The starting design is a 124-residue nanobody modelled against a DUF2190 family protein from Vibrio, numbered sequentially along each chain.

Target: MRKLYDGKSLTLKAPAGGVTKGKLIKFGDMVLLPAETAKQGEEFTGLFSGIYGDLAIDSGSTPQYAGEKAFLKDGTHELTTSATGNTHCGYFVTTDSEKALILQGLG

Starting nanobody: QVQLVESGGGLVQAGGSLKVSCAASGRIGEDYVMAWFRQAPGKEREFVSGIILSFFTFYADSVKGRFTISRDNTKNTVSLQMDSLKPEDTAVYYCAAVSILGFGGRDPENYDYWGQGTQVTVSS

This is the structural model for those sequences.
Amino acid sequence: MRKLYDGKSLTLKAPAGGVTKGKLIKFGDMVLLPAETAKQGEEFTGLFSGIYGDLAIDSGSTPQYAGEKAFLKDGTHELTTSATGNTHCGYFVTTDSEKALILQGLG
Amino acid sequence: QVQLVESGGGLVQAGGSLKVSCAASGRIGEDYVMAWFRQAPGKEREFVSGIILSFFTFYADSVKGRFTISRDNTKNTVSLQMDSLKPEDTAVYYCAAVSILGFGGRDPENYDYWGQGTQVTVSS
């Protein structure tokens, strides 16, 4: 992940399977971006807002980065443009050289 | 108190160019999305362009390639350079703002702060 704009975070205990820095997770009804890698039961910082680049995109999705809605694909760490069965987590945006997510992980 | 003030509107011939600007004051700063909307007589207010920070830009399909949004954070202003103007671009142009973390896309109801507008008239 690459931070383009500072956001807010929560301190949480990592779920089963742990968390990996820069790999989006679903945590309850939230979408979080772990700021560090942690094993199950260890504390980690979960970002829920900000603007981040270099995030994983589902291979079946072709985001236009035109301010359209972004979703976390259920059961993965990957972003998709498809709403059905997935969790809204922000908006795809770009300049000429920077592709990013506006992360809105609390709703 | 938050205020948005548009300037630079006027009358221009089709094919011409015009630049409108929006000065922001109060707590509107770099952490706000700035956008331009327009409203022609008898029509609903429609999205034209937006900018996040100084470099994440987006445009309505009808203005892509003709309009360029830019932002100067030192002057706390956003500008819209309008080239290849058509009579269909005639409208009151409004500056709007919403926090980055509250961004909700292109619908006018998702913007919290509005200017009073500047008239752009494109003649044949």
């Amino acid at each position: 992940m690459r931070k383009l704009y500072d956001g807010k975070s929560l301190t949480l205990k990592a779920p089963a399977g742990g968390v990996t820095k820069g790999k989006l997770i679903k945590f309850g009804d939230m979408v979080l971006l772990p700021a560090e890698t942690a094993k199950q039961g260890e504390e980690f910082t979960g970002l829920f807002s900000g603007i981040y680049g270099d995030l994983a995109i589902d291979s079946g999705s072709t985001p236009q980065y035109a301010g359209e809605k972004a979703f976390l694909k259920d059961g993965t760490h990957e972003l998709t443009t498809s709403a059905t069965g997935n969790t809204h987590c922000g908006y795809f945006v770009t300049t000429d050289s920077e592709k990013a997510l506006i992360l809105q992980g609390l709703g | 108190q938050v205020q948005l003030v548009e300037s630079g509107g006027g009358l221009v011939q089709a094919g011409g160019s015009l630049k409108v600007s929006c000065a922001a004051s109060g707590r509107i700063g770099e952490d706000y999305v700035m956008a331009w909307f327009r409203q022609a007589p008898g029509k609903e207010r429609e999205f034209v362009s937006g900018i996040i920070l100084s470099f994440f830009t987006f445009y309505a399909d009808s203005v892509k390639g003709r309009f360029t949004i830019s932002r100067d954070n030192t002057k706390n202003t956003v500008s819209l350079q309008m080239d290849s103007l058509k009579p269909e671009d005639t409208a009151v142009y409004y500056c709007a703002a919403v926090s980055i973390l509250g961004f909700g896309g292109r619908d006018p109801e998702n913007y919290d702060y509005w200017g009073q507008g500047t008239q752009v008239t494109v003649s044949s």

In CDR2, binder F56 lies across target I51, V93, T94, T95 and A100, while L53, F55 and F58 meet Y5, T95 and A66, respectively. In CDR3, I100 rests on target Y5 and I51, L101 on S49, and F103 on Y91 and I102. Backbone hydrogen bonds involve binder T57, L101 and F103, and R106 bonds to target A66's backbone.

All structures and outcomes here come from computation, not measurement. Each mutant is built on and compared with the reference, the best design so far.

What follows from F to L at position 56 with L to F at position 101? The mutant scores below the reference. It has no reliable pose, so either mutation could be responsible: one shrinks the ring covering target V93 and its neighbours, and the other adds bulk beside S49.

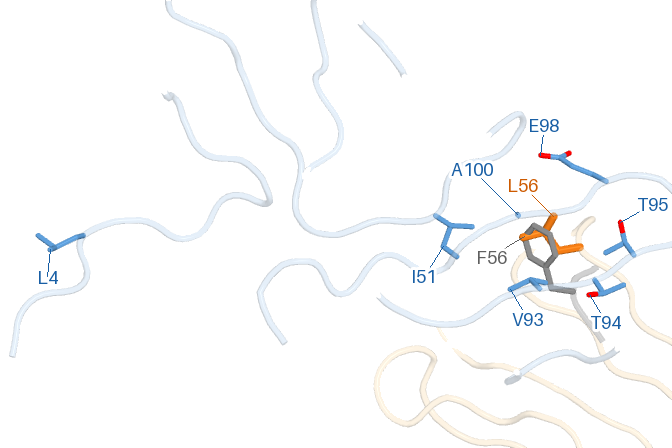
F to L at position 56 near target V93 and T95, with the old side chain gray, the new orange and the target blue. The close-ups each come from a single predicted structure, whose polar contacts are dashed; some don't hold up in repeat predictions, and the text doesn't count them.

How does F to N at position 56 fare? It falls below the reference, with an uncertain placement. A small polar amide probably cannot replace a ring spread over five target residues.

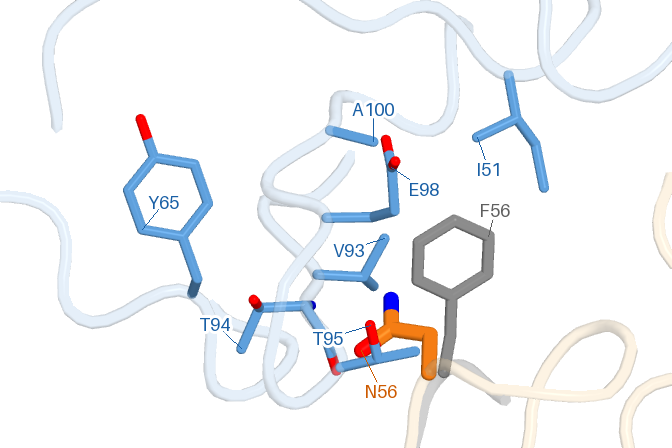
F to N at position 56, overlaid on the earlier pose near target I51, V93 and T95.

What about F to R at position 55? This mutant scores far above the reference and replaces it. Where F55 leaned on target T95, R55 forms a salt bridge with E98, which seems to outweigh the nearby positive charge of target R2. Binder L53, L101 and R106 also gain packing, while F56 loses target I51 and A100.

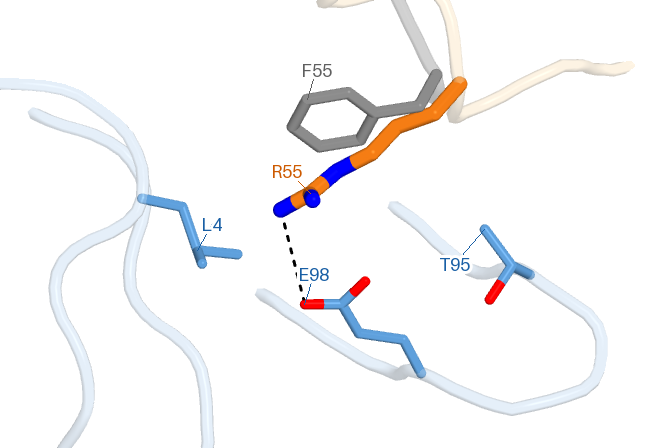
F to R at position 55 with target L4, T95 and E98.

How does L to E at position 101 compare? It scores below the reference. Glutamate keeps the backbone hydrogen bond to target Q104 but trades packing on Y5, S49 and G50 for a salt bridge with K8. Contacts also shift in CDR2, and in this setting the new charge pair apparently does not repay what is lost.

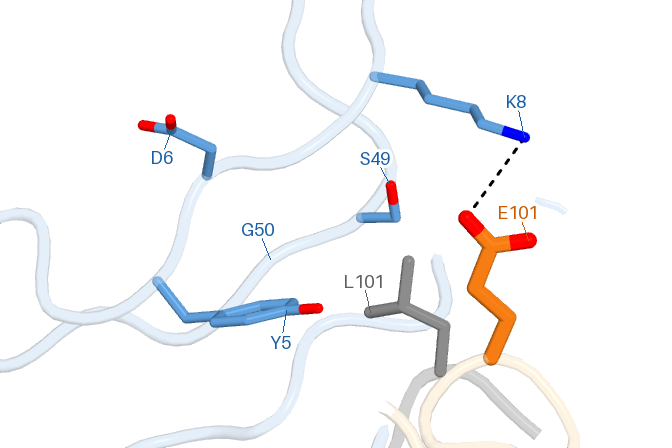
L to E at position 101 among target Y5, K8, S49 and G50.

What happens with R to F at position 55 and F to N at position 58? The mutant lands far below the reference, without a dependable pose. It gives up the bridge to target E98 and the ring on A66. The starting design held a pose with F55, so N58 probably contributes.

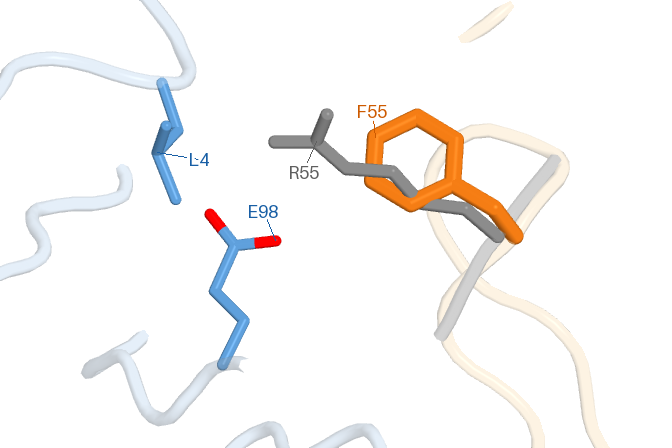
R to F at position 55, overlaid on the earlier pose beside target L4 and E98.

And I to S at position 52, L to V at 53, G to A at 104 and R to Q at 106? Together they score far below the reference and leave the placement unresolved. Binder L53 had covered target Y5 and I51, G104 had hydrogen-bonded to Y91, R106 had rested on Y65, and I52 had only grazed the surface. No single mutation can be blamed.

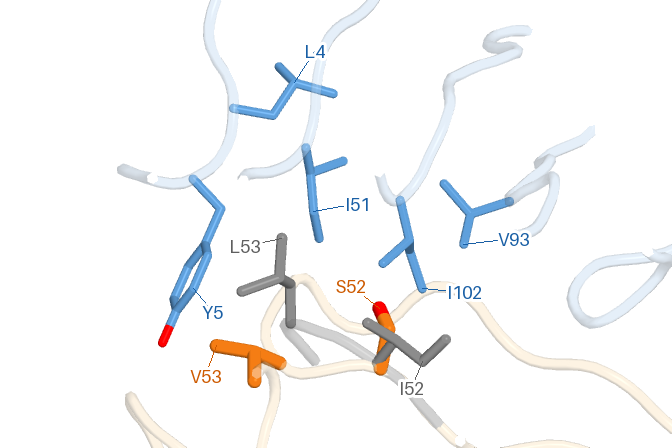
L to V at position 53 and I to S at 52, overlaid on the earlier pose near target Y5, I51 and V93.

Where do F to S at position 58 and R to Y at position 106 lead? The pair scores above the reference and is carried forward. The positions swap target partners: 58 moves from A66 to Y65, while 106 leaves Y65 to lie against A66 and hydrogen-bond to its backbone. The small serine may make room for tyrosine. Binder I52 gains target V93, and L101 loses G50 and Q104.

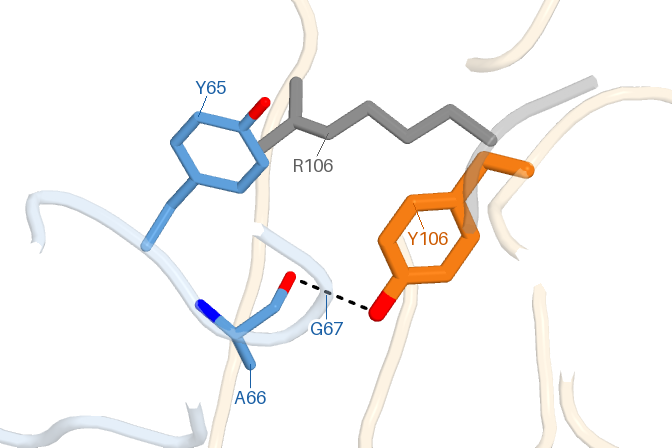
R to Y at position 106 beside target Y65, A66 and G67.

What does F to S at position 103 do? The score drops far below the reference, and no convincing pose emerges. F103 had covered target G67 and Y91 and bonded to Q104 through its backbone. Serine keeps that backbone, so the missing ring is the likely cause.

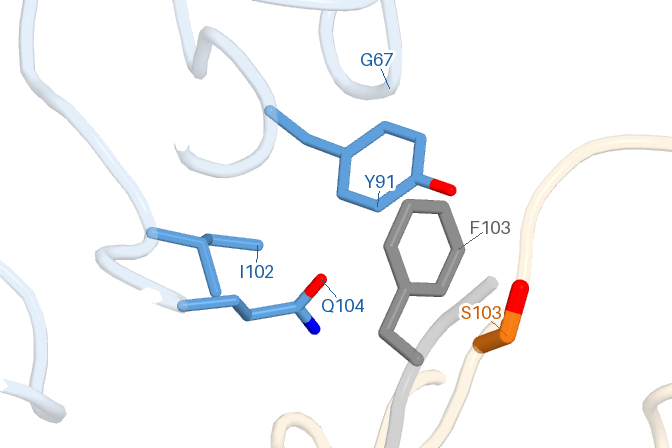
F to S at position 103, overlaid on the earlier pose near target G67, Y91 and Q104.

What comes of I to V at position 52, S to T at 54, L to E at 101 and Y to R at 106? Scoring above the reference, this mutant takes its place. V52 keeps target V93 and adds I102, position 54 still has no steady contact, and R106 returns from A66 to Y65. E101 exchanges packing on Y5 for the K8 salt bridge and the backbone bond to Q104. Glutamate scored lower earlier, so its value may depend on context (leucine had fewer contacts to lose here), or the other mutations may supply the gain.

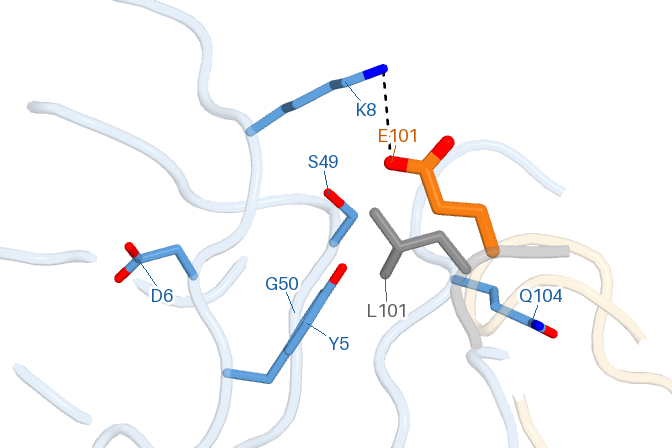
L to E at position 101 with target Y5, K8 and Q104.

How about D to Y at position 31, R to S at 55, F to R at 56 and S to A at 58? They score far below the reference, with no trustworthy pose. The mutations remove D31's hydrogen bond to target Y5, the E98 salt bridge and the ring over V93, and alter the contact with A66. Any of these could matter.

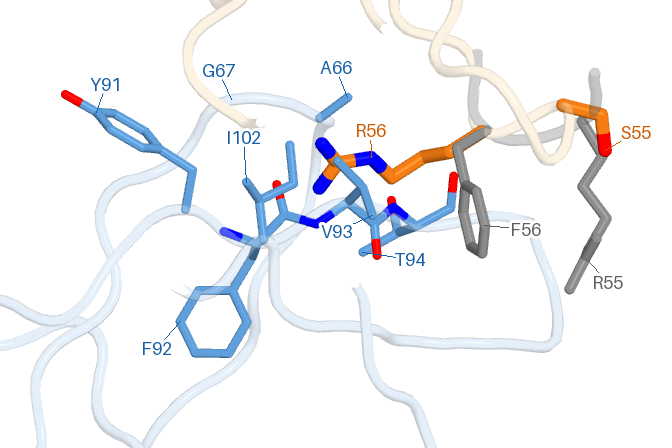
F to R at position 56 and R to S at 55, overlaid on the earlier pose near target V93 and T94.

What is the effect of I to R at position 100? It puts the mutant far below the reference and leaves the pose in doubt. Isoleucine had nestled against target Y5 and I51, a largely nonpolar patch that probably suits a long, charged side chain poorly.

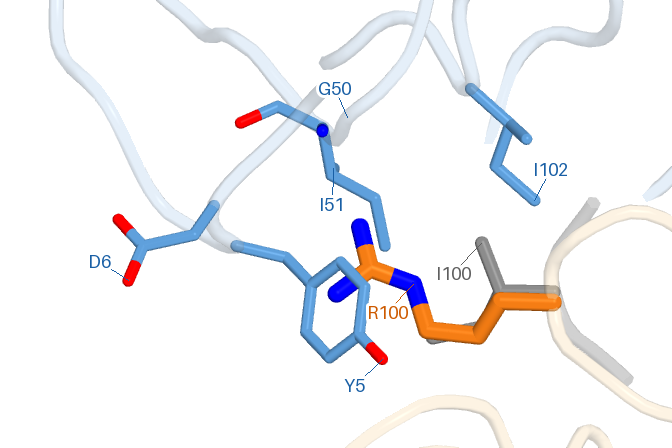
I to R at position 100, overlaid on the earlier pose near target Y5 and I51.

What about E to W at position 30, R to T at 55, E to D at 101 and F to Y at 103? This combination scores far below the reference and cannot be placed reliably. E30 had only brushed target Y5. T55 cannot form the E98 salt bridge, D101 has less reach toward K8, and Y103 adds a hydroxyl near Y91 and I102, but their effects cannot be separated.

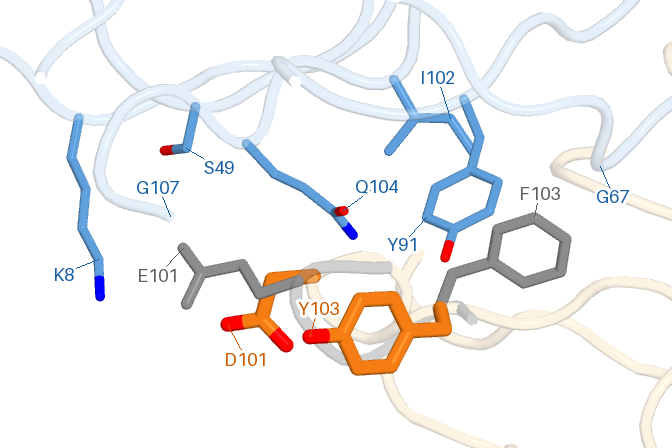
F to Y at position 103 and E to D at 101, overlaid on the earlier pose near target K8, Y91 and I102.

How does G to S at position 102 turn out? It scores about level with the reference, which stays. Both residues only skim target Q104, so there seems little to gain or lose.

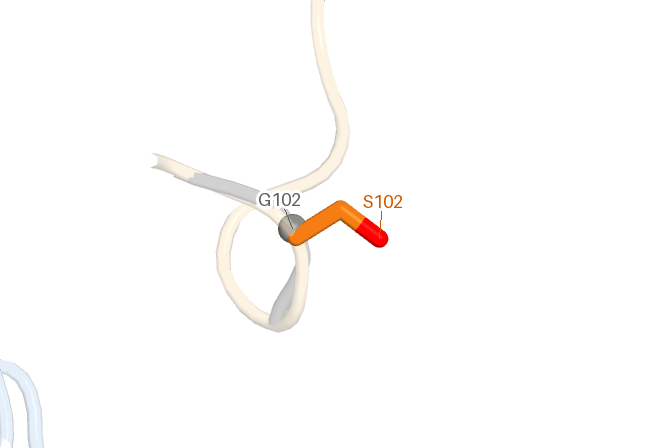
G to S at position 102, with no target residue close enough to draw.

What results from V to L at position 52, R to Y at 55, S to V at 58 and R to Y at 106? The mutant sits far below the reference, its placement unclear. These positions had met target V93 and I102, E98, A66 and Y65. Y106 appeared in an earlier improvement, so the lost salt bridge or crowding at 52 and 58 seems more likely to be responsible.

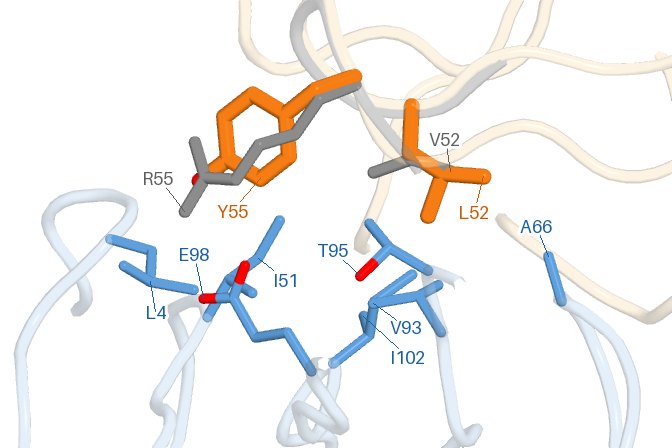
R to Y at position 55 and V to L at 52, overlaid on the earlier pose near target V93, E98 and I102.

And E to W at position 30 with F to T at position 103? The two score far below the reference and yield no firm pose. E30 had hardly any contact, whereas F103 covered target G67, Y91 and I102. The serine result points to the lost ring, though tryptophan may contribute.

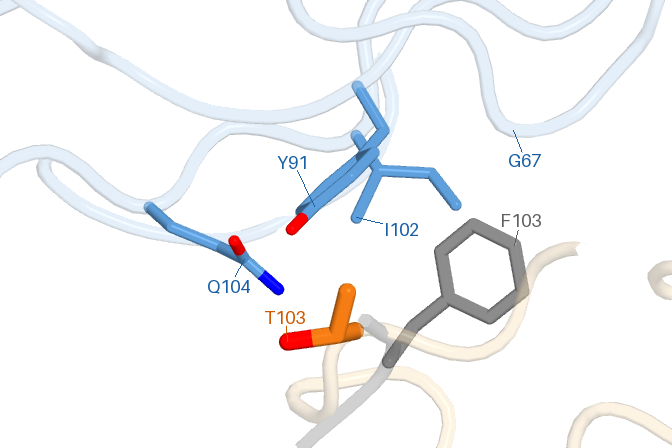
F to T at position 103, overlaid on the earlier pose near target G67, Y91 and I102.

What does L to I at position 53 bring? It scores below the reference. Leucine touched target L4, Y5 and I51, but isoleucine keeps only Y5, perhaps because branching closer to the backbone fits less well.

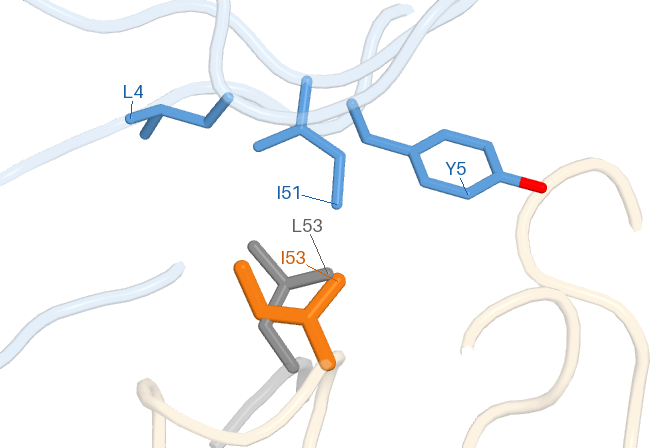
L to I at position 53 with target L4, Y5 and I51.

The best design overall carries V52, T54, R55, S58 and E101. It scores far above the start and has a confidently predicted interface.

Final nanobody: QVQLVESGGGLVQAGGSLKVSCAASGRIGEDYVMAWFRQAPGKEREFVSGIVLTRFTSYADSVKGRFTISRDNTKNTVSLQMDSLKPEDTAVYYCAAVSIEGFGGRDPENYDYWGQGTQVTVSS

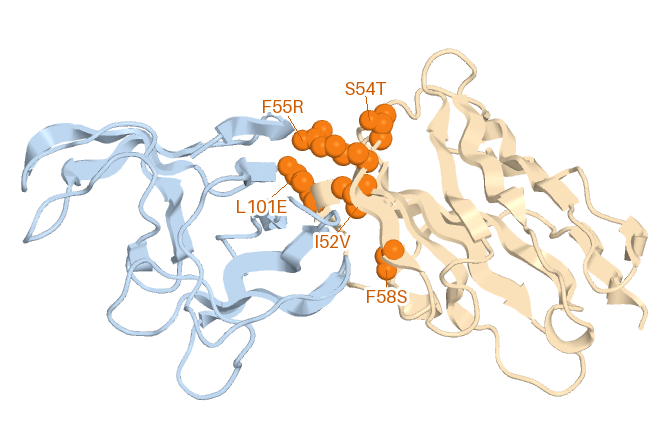
The final complex, with the target pale blue, the binder pale orange and side chains that differ from the start as orange spheres.

The predictions favor a hydrophobic centre with charged partners at its edges. Binder F56 supplies a ring over the target strand around V93 and T94, F103 another against Y91 and I102, and L53 and I100 provide aliphatic cover for Y5 and I51. Arginine at 55, paired with target E98, gives the clearest single gain. Glutamate at 101 can pair with K8, but appears in an improvement only alongside other mutations. Position 58 accepts serine with either arginine or tyrosine at 106, and position 102 tolerates serine. The predictions argue against small polar residues at 56 or 103, arginine at 100, isoleucine at 53, and giving up the E98 salt bridge.